Mutating an antibody Fv against a GCN5 family acetyltransferase

Target, a GCN5 family acetyltransferase from Enterobacteriaceae (residues unprefixed): MSVVSNRGGRSLGAARTFVVCKRDTKQVVGFYSLATGSVNHVEAMGSLRRNMPDPIPVIILARLAVDVSYRGQGLGADLLHDAVLRCYRVAENIGVRAIMVHALTEEAKNFYLHHGFKASQTQERTLFLKLPQ

Starting Fv (heavy chain H:, light chain L:, each numbered sequentially): VH: QVQLVQSGAEVKKPGSSVKVSCKASGGSFISYPISWVRQAPGQGLEYLGYILPLLGVTNYNEKFKGRVTITADKSTSTAYMELSSLRSEDTAVYYCARGLRGESRRRGGLAVWGQGTMVTVSS VL: DVVMTQSPLSLPVTLGQPASISCRSSQSLESKLYGNRLNWFQQRPGQSPRRLIYKGSNRDSGVPDRFSGSGSGTDFTLKISRVEAEDVGVYYCMQNLQTPQTFGQGTKLEIK

The predicted pose of the binder on its target:
């Protein structure tokens, strides 16, 4: 079973979806989506905006979801780890500076905080993870 | 091929702290967790916790809650384990270990082990 | 915490004879996505532990084929088909399904 597989990943302008399927099947049990975006200096954390253009180019982690039947097994954290590693690889070759996520709930916000994301001081439930320069 | 090389033996007094290093080579450092395991003389193996260097996320055995801190320095491919408020029962060999590709990235299978670091706590 | 119980704790064996070590977990180690989360380690005198088996039955590279792992769920077994002098040491099972990862007490294998 591929934990993370972009089987026919979709490029609909700004978004691309990565899925995890049950072993040897096409049954999706979790996924996340990545899109390009930007953040104004006013909205960015200080360390994020230093020595950068305005707006700052980022990767948006648009969605991350796990099938209810597969919750409690760490799949969400595994998907996040995969997403971040993929963004690190992108940043090696393209001038993006951070991953940005909008958490729909306080529970989602706490999930990202637990995994090293930092909260925006100005935007409700917006979080960032800085990527290497 | 992955190798883990640890810092040298230490002798500490009760109440102090120790920080053991684990330098990784021969593979991707950021992609895999580094785990810490200890073994008191003549005793079995005891898991302390791990770090995911990519995210800086740690997970600790609650038995050591508040006393163990695990960190990583991506620029030097080195993980560290610090144990504070040392007691005589903390005398042990401390090992770092990590899994290999194809294993759970967050929980490590302990495929590769460091040589161990003896920490002796005595008054 | 998942409790791992090994049996026997001491295992004297005649050279060339088979050996068997049991490991029982306090809860199932089966993961729908990640398989059986059970590992076996060998620690020779004075050395670091060495992983022999992962996912219950998969032998690591360089581990002789006389070592085999079997079992699922809560009951696992490590077998050595013909014990050699170099097999002396302590054997541990470990679960890596839930944090904290936990080890069995160890089984000391000796040549009698």
């Amino acid at each position: 079973m591929s934990v993370v597989s972009n089987r026919g990943g979709r490029s609909l302008g700004a978004a691309r979806t990565f899925v995890v399927c049950k072993r040897d099947t096409k049954q999706v049990v979790g996924f996340y989506s990545l899109a390009t975006g930007s953040v104004n200096h006013v909205e960015a954390m200080g360390s994020l905006r230093r020595n950068m253009p305005d707006p700052i180019p980022v990767i948006i982690l648009a969605r991350l979801a796990v099938d209810v039947s597969y919750r409690g097994q760490g799949l969400g954290a595994d998907l996040l780890h995969d997403a971040v590693l993929r963004c690190y690889r992108v940043a090696e070759n393209i001038g993006v500076r951070a991953i940005m996520v909008h958490a729909l709930t306080e529970e989602a916000k706490n999930f990202y905080l637990h995994h090293g994301f930092k909260a925006s001081q100005t935007q409700e439930r917006t979080l960032f993870l800085k990527l290497p320069q | 091929q992955v190798q883990l090389v640890q810092s040298g033996a230490e002798v500490k007094k009760p109440g102090s702290s120790v920080k053991v290093s684990c330098k990784a080579s021969g593979g991707s450092f950021i992609s895999y967790p580094i785990s810490w395991v200890r073994q008191a003389p003549g005793q079995g193996l005891e898991y302390l916790g791990y770090i995911l260097p990519l995210l800086g996320v740690t997970n600790y055995n609650e038995k050591f809650k508040g006393r163990v801190t695990i960190t990583a320095d991506k620029s030097t491919s080195t993980a560290y384990m610090e144990l504070s408020s040392l007691r005589s029962e903390d005398t042990a060999v401390y090992y770092c270990a990590r899994g290999l590709r194809g294993e759970s990235r967050r929980r490590g299978g302990l495929a590769v082990w460091g040589q161990g670091t003896m920490v002796t706590v005595s008054s | 915490d998942v409790v791992m119980t090994q049996s026997p704790l001491s295992l004297p064996v005649t050279l060339g004879q088979p050996a068997s070590i049991s490991c029982r977990s306090s809860q199932s180690l089966e993961s729908k996505l990640y398989g059986n989360r059970l590992n076996w380690f060998q620690q020779r005198p004075g050395q670091s532990p060495r992983r022999l088996i992962y996912k219950g039955s998969n032998r690591d590279s360089g581990v002789p084929d006389r070592f085999s792992g079997s079992g699922s769920g809560t009951d696992f077994t490590l077998k050595i088909s013909r014990v050699e002098a170099e097999d002396v040491g302590v054997y541990y099972c470990m679960q890596n399904l839930q944090t904290p990862q936990t080890f069995g007490q160890g089984t000391k294998l000796e040549i009698k």

Every structure and outcome here is computed, and none has been measured.

1. H:Arg105, in CDR-H3, rests against target His81. What does H:R105Y do? The candidate is more likely to bind, by the model, and becomes the reference, the design on which further mutations are made. The tyrosine contacts Asp78, His81 and Asp82, hydrogen-bonding to Asp82 and, through its backbone, Asp78. An uncharged residue may fit this helix better, even though H:Arg106 loses its salt bridge to Asp78.

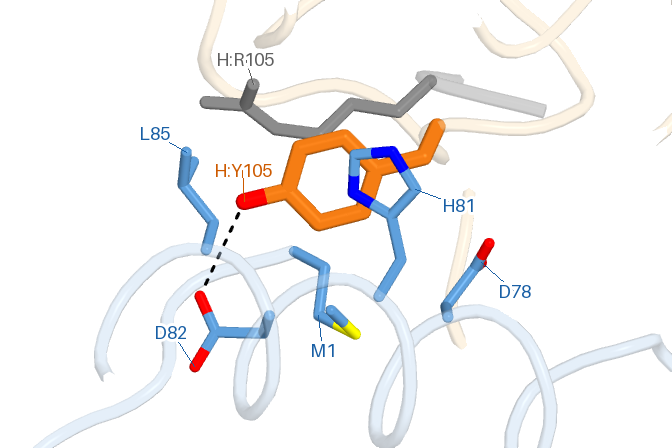
H:R105Y near Asp78, His81 and Asp82, with the old side chain gray, the new one orange and target residues blue. These views use one predicted model apiece and draw its polar contacts as dashes; a bond that most other predictions lack is treated as absent in the text.

2. H:Ile30, in CDR-H1, leans on Leu85 and Tyr88. How does H:I30A fare? It is expected to reduce affinity and is dropped. Alanine only grazes Tyr88, probably being too short to cover this hydrophobic patch.

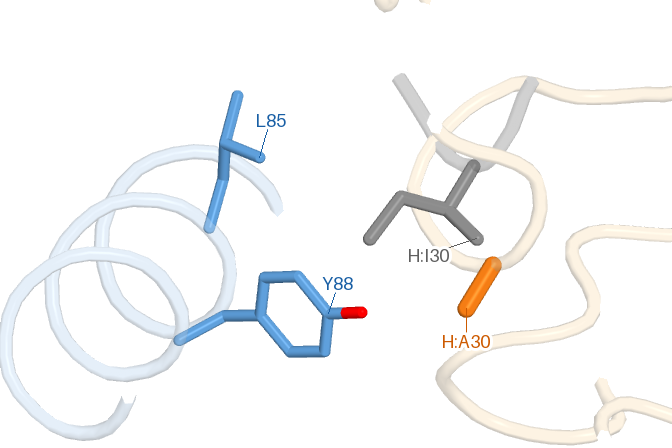
H:I30A beside Leu85 and Tyr88.

3. H:Gly102 in CDR-H3 brushes Met1, while L:Gly35 in CDR-L1 has no lasting contact. What follows from H:G102I + L:G35Q? The pair is inferior by the score. Glutamine hydrogen-bonds to Arg23 and isoleucine skims Leu85 and Arg89, but other contacts with Asp78, His81 and Leu85 disappear. Either glycine may permit a loop shape that larger residues disturb.

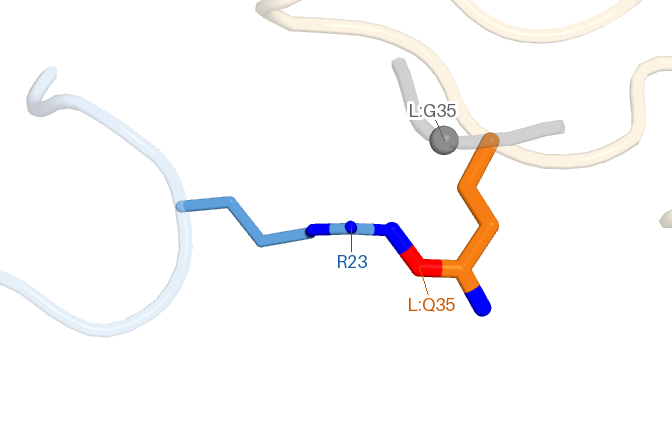
L:G35Q beside Arg23.

4. In CDR-H3, H:Ser104 hydrogen-bonds to Asp78 and H:Tyr105 spans Asp78, His81 and Asp82. What about H:S104T + H:Y105H? Predicted affinity is about unchanged, and the reference stays. Histidine makes only faint contact, but the threonine backbone bonds to His81 and H:Arg106 regains its Asp78 salt bridge, which may compensate.

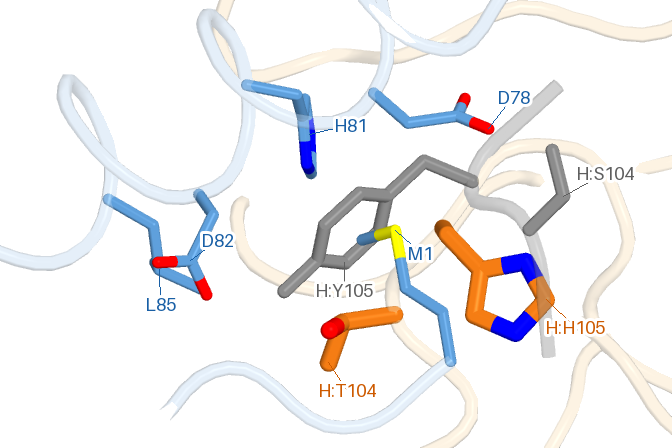
H:S104T + H:Y105H near Asp78, His81 and Asp82.

5. H:Leu55, in CDR-H2, sits against His81, Val84 and His115, and H:Arg107, in CDR-H3, bonds to the Gln73 backbone. How does H:L55G + H:R107L compare? By the model, it is far less likely to bind. Glycine scarcely reaches His115 and Gly116, the new leucine finds no stable partner, and H:Leu52 and H:Leu54 leave His81. Lost hydrophobic packing is a plausible cause, though the two mutations cannot be separated.

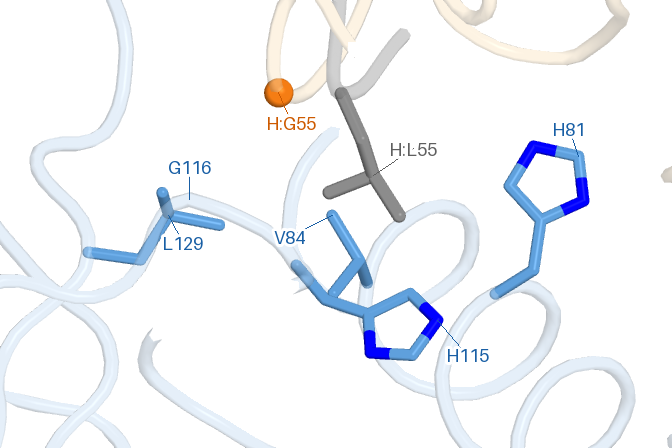
H:L55G near His81, Val84 and His115.

6. H:Leu52, in CDR-H2, touches His81, while L:Tyr34, in CDR-L1, touches Gln73 and hydrogen-bonds to Asp78. What is the effect of H:L52E + L:Y34I? Affinity is expected to fall. Glutamate hardly meets His81, and isoleucine only brushes Met1 and Arg23. The missing Asp78 bond, the charge placed at a packing position, or both could be responsible.

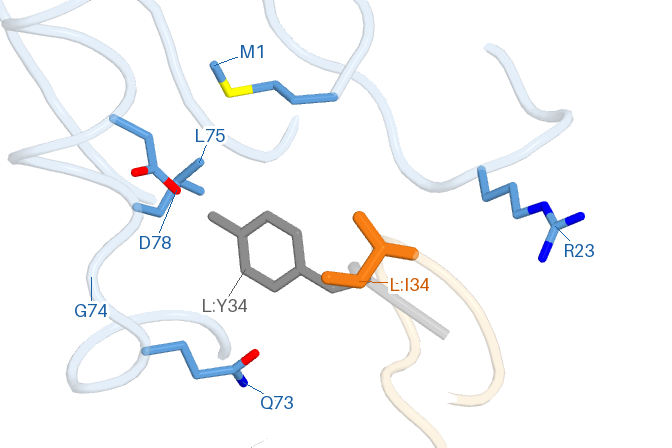
L:Y34I near Met1, Arg23, Gln73 and Asp78.

7. H:Ser104 and H:Tyr105 both bond to Asp78, with the tyrosine also on His81 and Asp82. Where does H:S104K + H:Y105T land? It is about level by the score and is not adopted. Threonine contacts Asp78, and lysine gains a backbone bond to His81 while approaching the like-charged Arg89. Together with candidate 4, this suggests that tyrosine is replaceable at H:105, at least when its neighbor changes too.

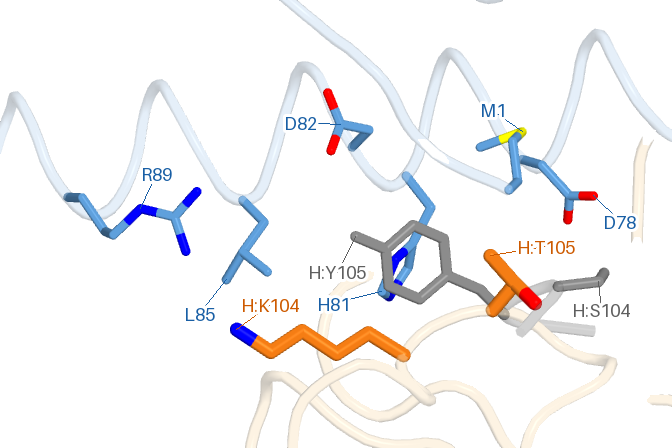
H:S104K + H:Y105T near Asp78, His81 and Arg89.

8. H:Arg107 and L:Tyr34 both engage Gln73, and the tyrosine bonds to Asp78. What comes of H:R107N + L:Y34N? Binding becomes less likely, by the model. Neither asparagine holds a contact, so polarity alone seems insufficient without the reach of the longer side chains.

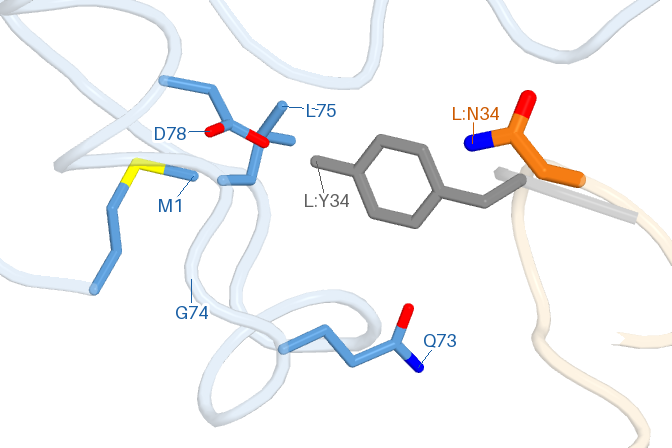
L:Y34N near Gln73 and Asp78.

9. H:Ile30 covers Leu85 and Tyr88. What happens with H:I30T, which is also branched? This candidate is inferior by the score. Threonine keeps no steady hold on the target, which, as with alanine, points to a need for nonpolar bulk.

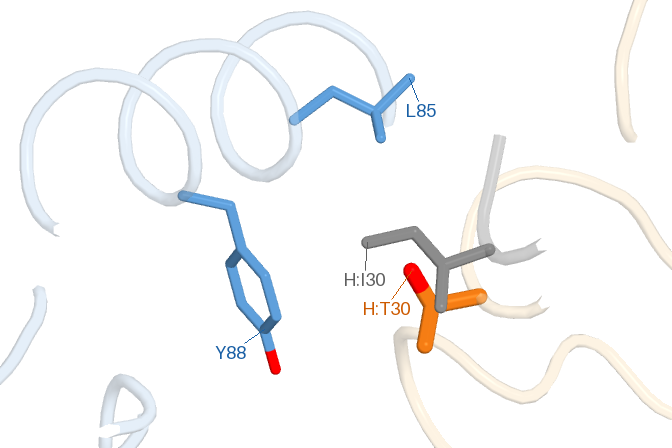
H:I30T beside Leu85 and Tyr88.

10. H:Ser31, in CDR-H1, lightly touches His81, Leu85 and Arg89, and L:Lys32, in CDR-L1, lies on Tyr70. How does H:S31A + L:K32E fare? It is expected to enhance affinity and becomes the reference. Alanine meets Leu85 and bonds through its backbone to His81. Glutamate forms a salt bridge with Lys22, a hydrogen bond with Tyr70 and a backbone bond with Arg23. Matching the target's positive charge probably helps, but either mutation may contribute.

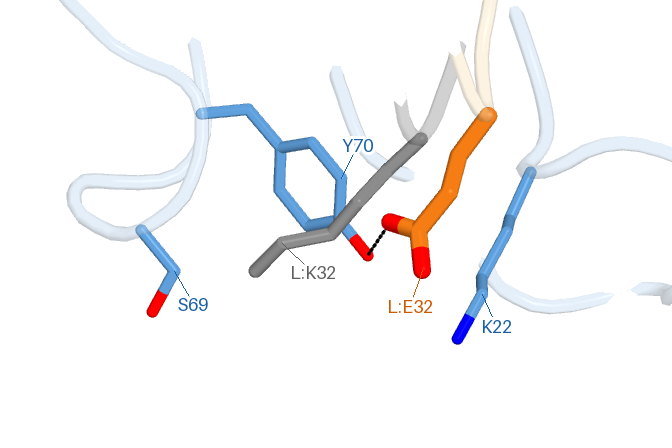
L:K32E near Lys22, Ser69 and Tyr70.

11. H:Ser104 bonds to Asp78, and L:Glu32 engages Lys22, Arg23 and Tyr70. What does H:S104G + L:E32L do? The model finds it far less likely to bind. Glycine has no stable contact and leucine keeps only Tyr70, so the likely cost is losing polar interactions at two sites together.

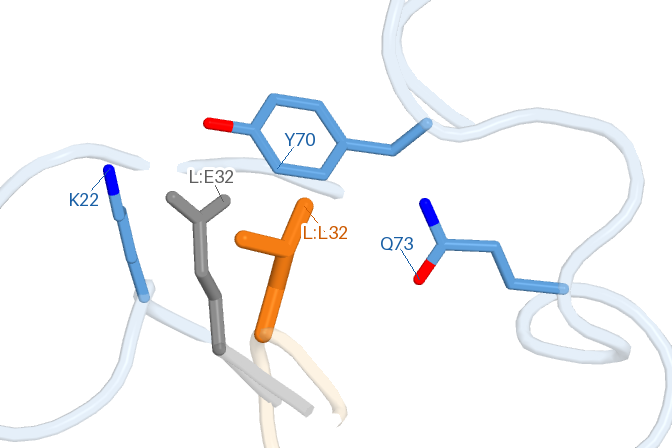
L:E32L near Lys22, Tyr70 and Gln73.

12. Neither H:Gly99 in CDR-H3 nor L:Thr99 in CDR-L3 touches the target consistently. What results from H:G99D + L:T99P? The pair is superior by the score and becomes the reference. The new residues make no steady contact either, although H:Tyr32 now meets His81 and H:Tyr105 bonds to His115. Direct contacts do not explain the gain, which might come from altered loop shape.

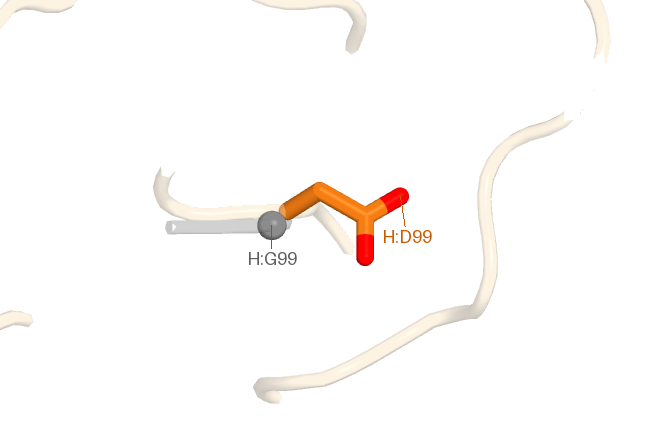
H:G99D, with no target residue near enough to draw.

13. L:Tyr34 now lies against Met1 and Asp78, hydrogen-bonding to the latter. How does L:Y34F compare? It is expected to reduce affinity. Phenylalanine keeps Met1 but loses Asp78. Since only the hydroxyl is removed, its bond probably matters, consistent with the isoleucine and asparagine candidates.

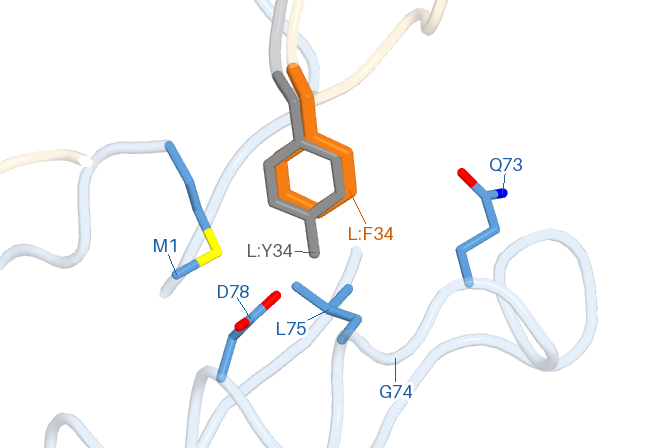
L:Y34F near Met1 and Asp78.

14. L:Glu32 pairs with Lys22 and bonds to Arg23 and Tyr70. What does L:E32L do alone? By the score, it is inferior. Leucine still touches Lys22 and Tyr70 and keeps the Arg23 backbone bond, so the carboxylate's interactions appear to be what is missed. The steeper drop in candidate 11 hints that H:Ser104 contributes too, though the reference there was different.

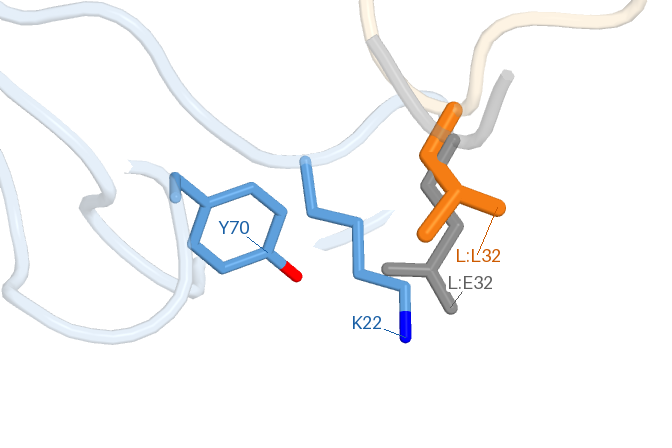
L:E32L beside Lys22 and Tyr70.

15. H:Leu52 rests on His81. What about H:L52T? The candidate is about as likely to bind, by the model, and leucine stays. Threonine hydrogen-bonds to His81, and H:Leu54 and H:Leu55 gain contact with that histidine as H:Ala31 loses its bond and H:Tyr32 its packing there. The exchanges seem to cancel.

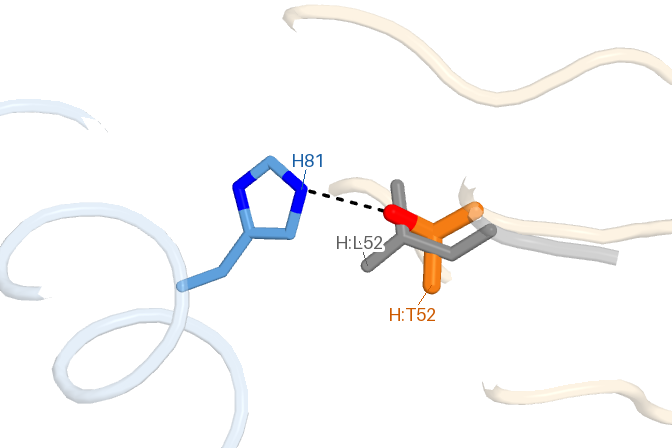
H:L52T beside His81.

16. L:Leu33, in CDR-L1, nestles against Tyr70 and Leu75 and shares a backbone bond with Met1. What follows from L:L33W? Affinity is expected to fall sharply. Tryptophan reaches Val20, Cys21, Lys22, Val29 and Leu75 but gives up Met1 and Tyr70, and L:Tyr34 stops packing against Asp78. Despite touching more residues, the large ring probably displaces the loop.

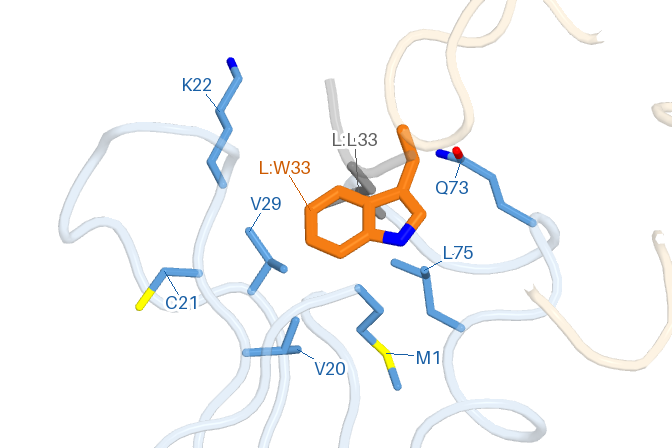
L:L33W near Val20, Cys21, Lys22, Val29 and Leu75.

The best design is candidate 12, which carries H:S31A + H:G99D + H:R105Y + L:K32E + L:T99P. By the model, it is far more likely to bind than the starting Fv, and its interface is predicted with confidence.

Its sequence: VH: QVQLVQSGAEVKKPGSSVKVSCKASGGSFIAYPISWVRQAPGQGLEYLGYILPLLGVTNYNEKFKGRVTITADKSTSTAYMELSSLRSEDTAVYYCARDLRGESYRRGGLAVWGQGTMVTVSS VL: DVVMTQSPLSLPVTLGQPASISCRSSQSLESELYGNRLNWFQQRPGQSPRRLIYKGSNRDSGVPDRFSGSGSGTDFTLKISRVEAEDVGVYYCMQNLQPPQTFGQGTKLEIK

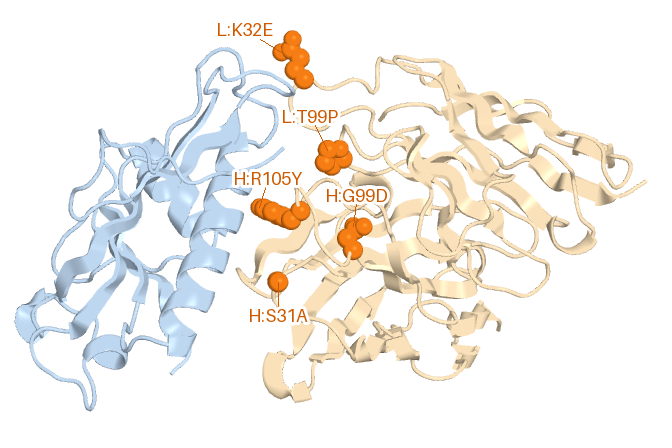
The final complex, with the target pale blue, the binder pale orange and the side chains that differ from the start as orange spheres.

The predictions favor nonpolar cover over His81, Val84, Leu85, Tyr88 and His115, supplied by H:Ile30 and the CDR-H2 residues H:Leu54, H:Leu55 and H:Val57. Leucine or threonine serves at H:52. Tyrosine is preferred to arginine at H:105, where histidine and threonine are tolerated alongside changes at H:104.

They also favor polar partners for Asp78, most clearly the L:Tyr34 hydroxyl and probably H:Ser104 and H:Arg107, along with an acidic L:32 facing Lys22 and a leucine-sized L:33 against Tyr70 and Leu75. H:Asp99 and L:Pro99 are favored as a pair without steady target contact. What the predictions disfavor is shrinking H:Ile30, stripping the polar groups from L:32 or L:34, crowding L:33 and, on paired evidence only, removing the H:Leu55 side chain or enlarging H:Gly102 and L:Gly35.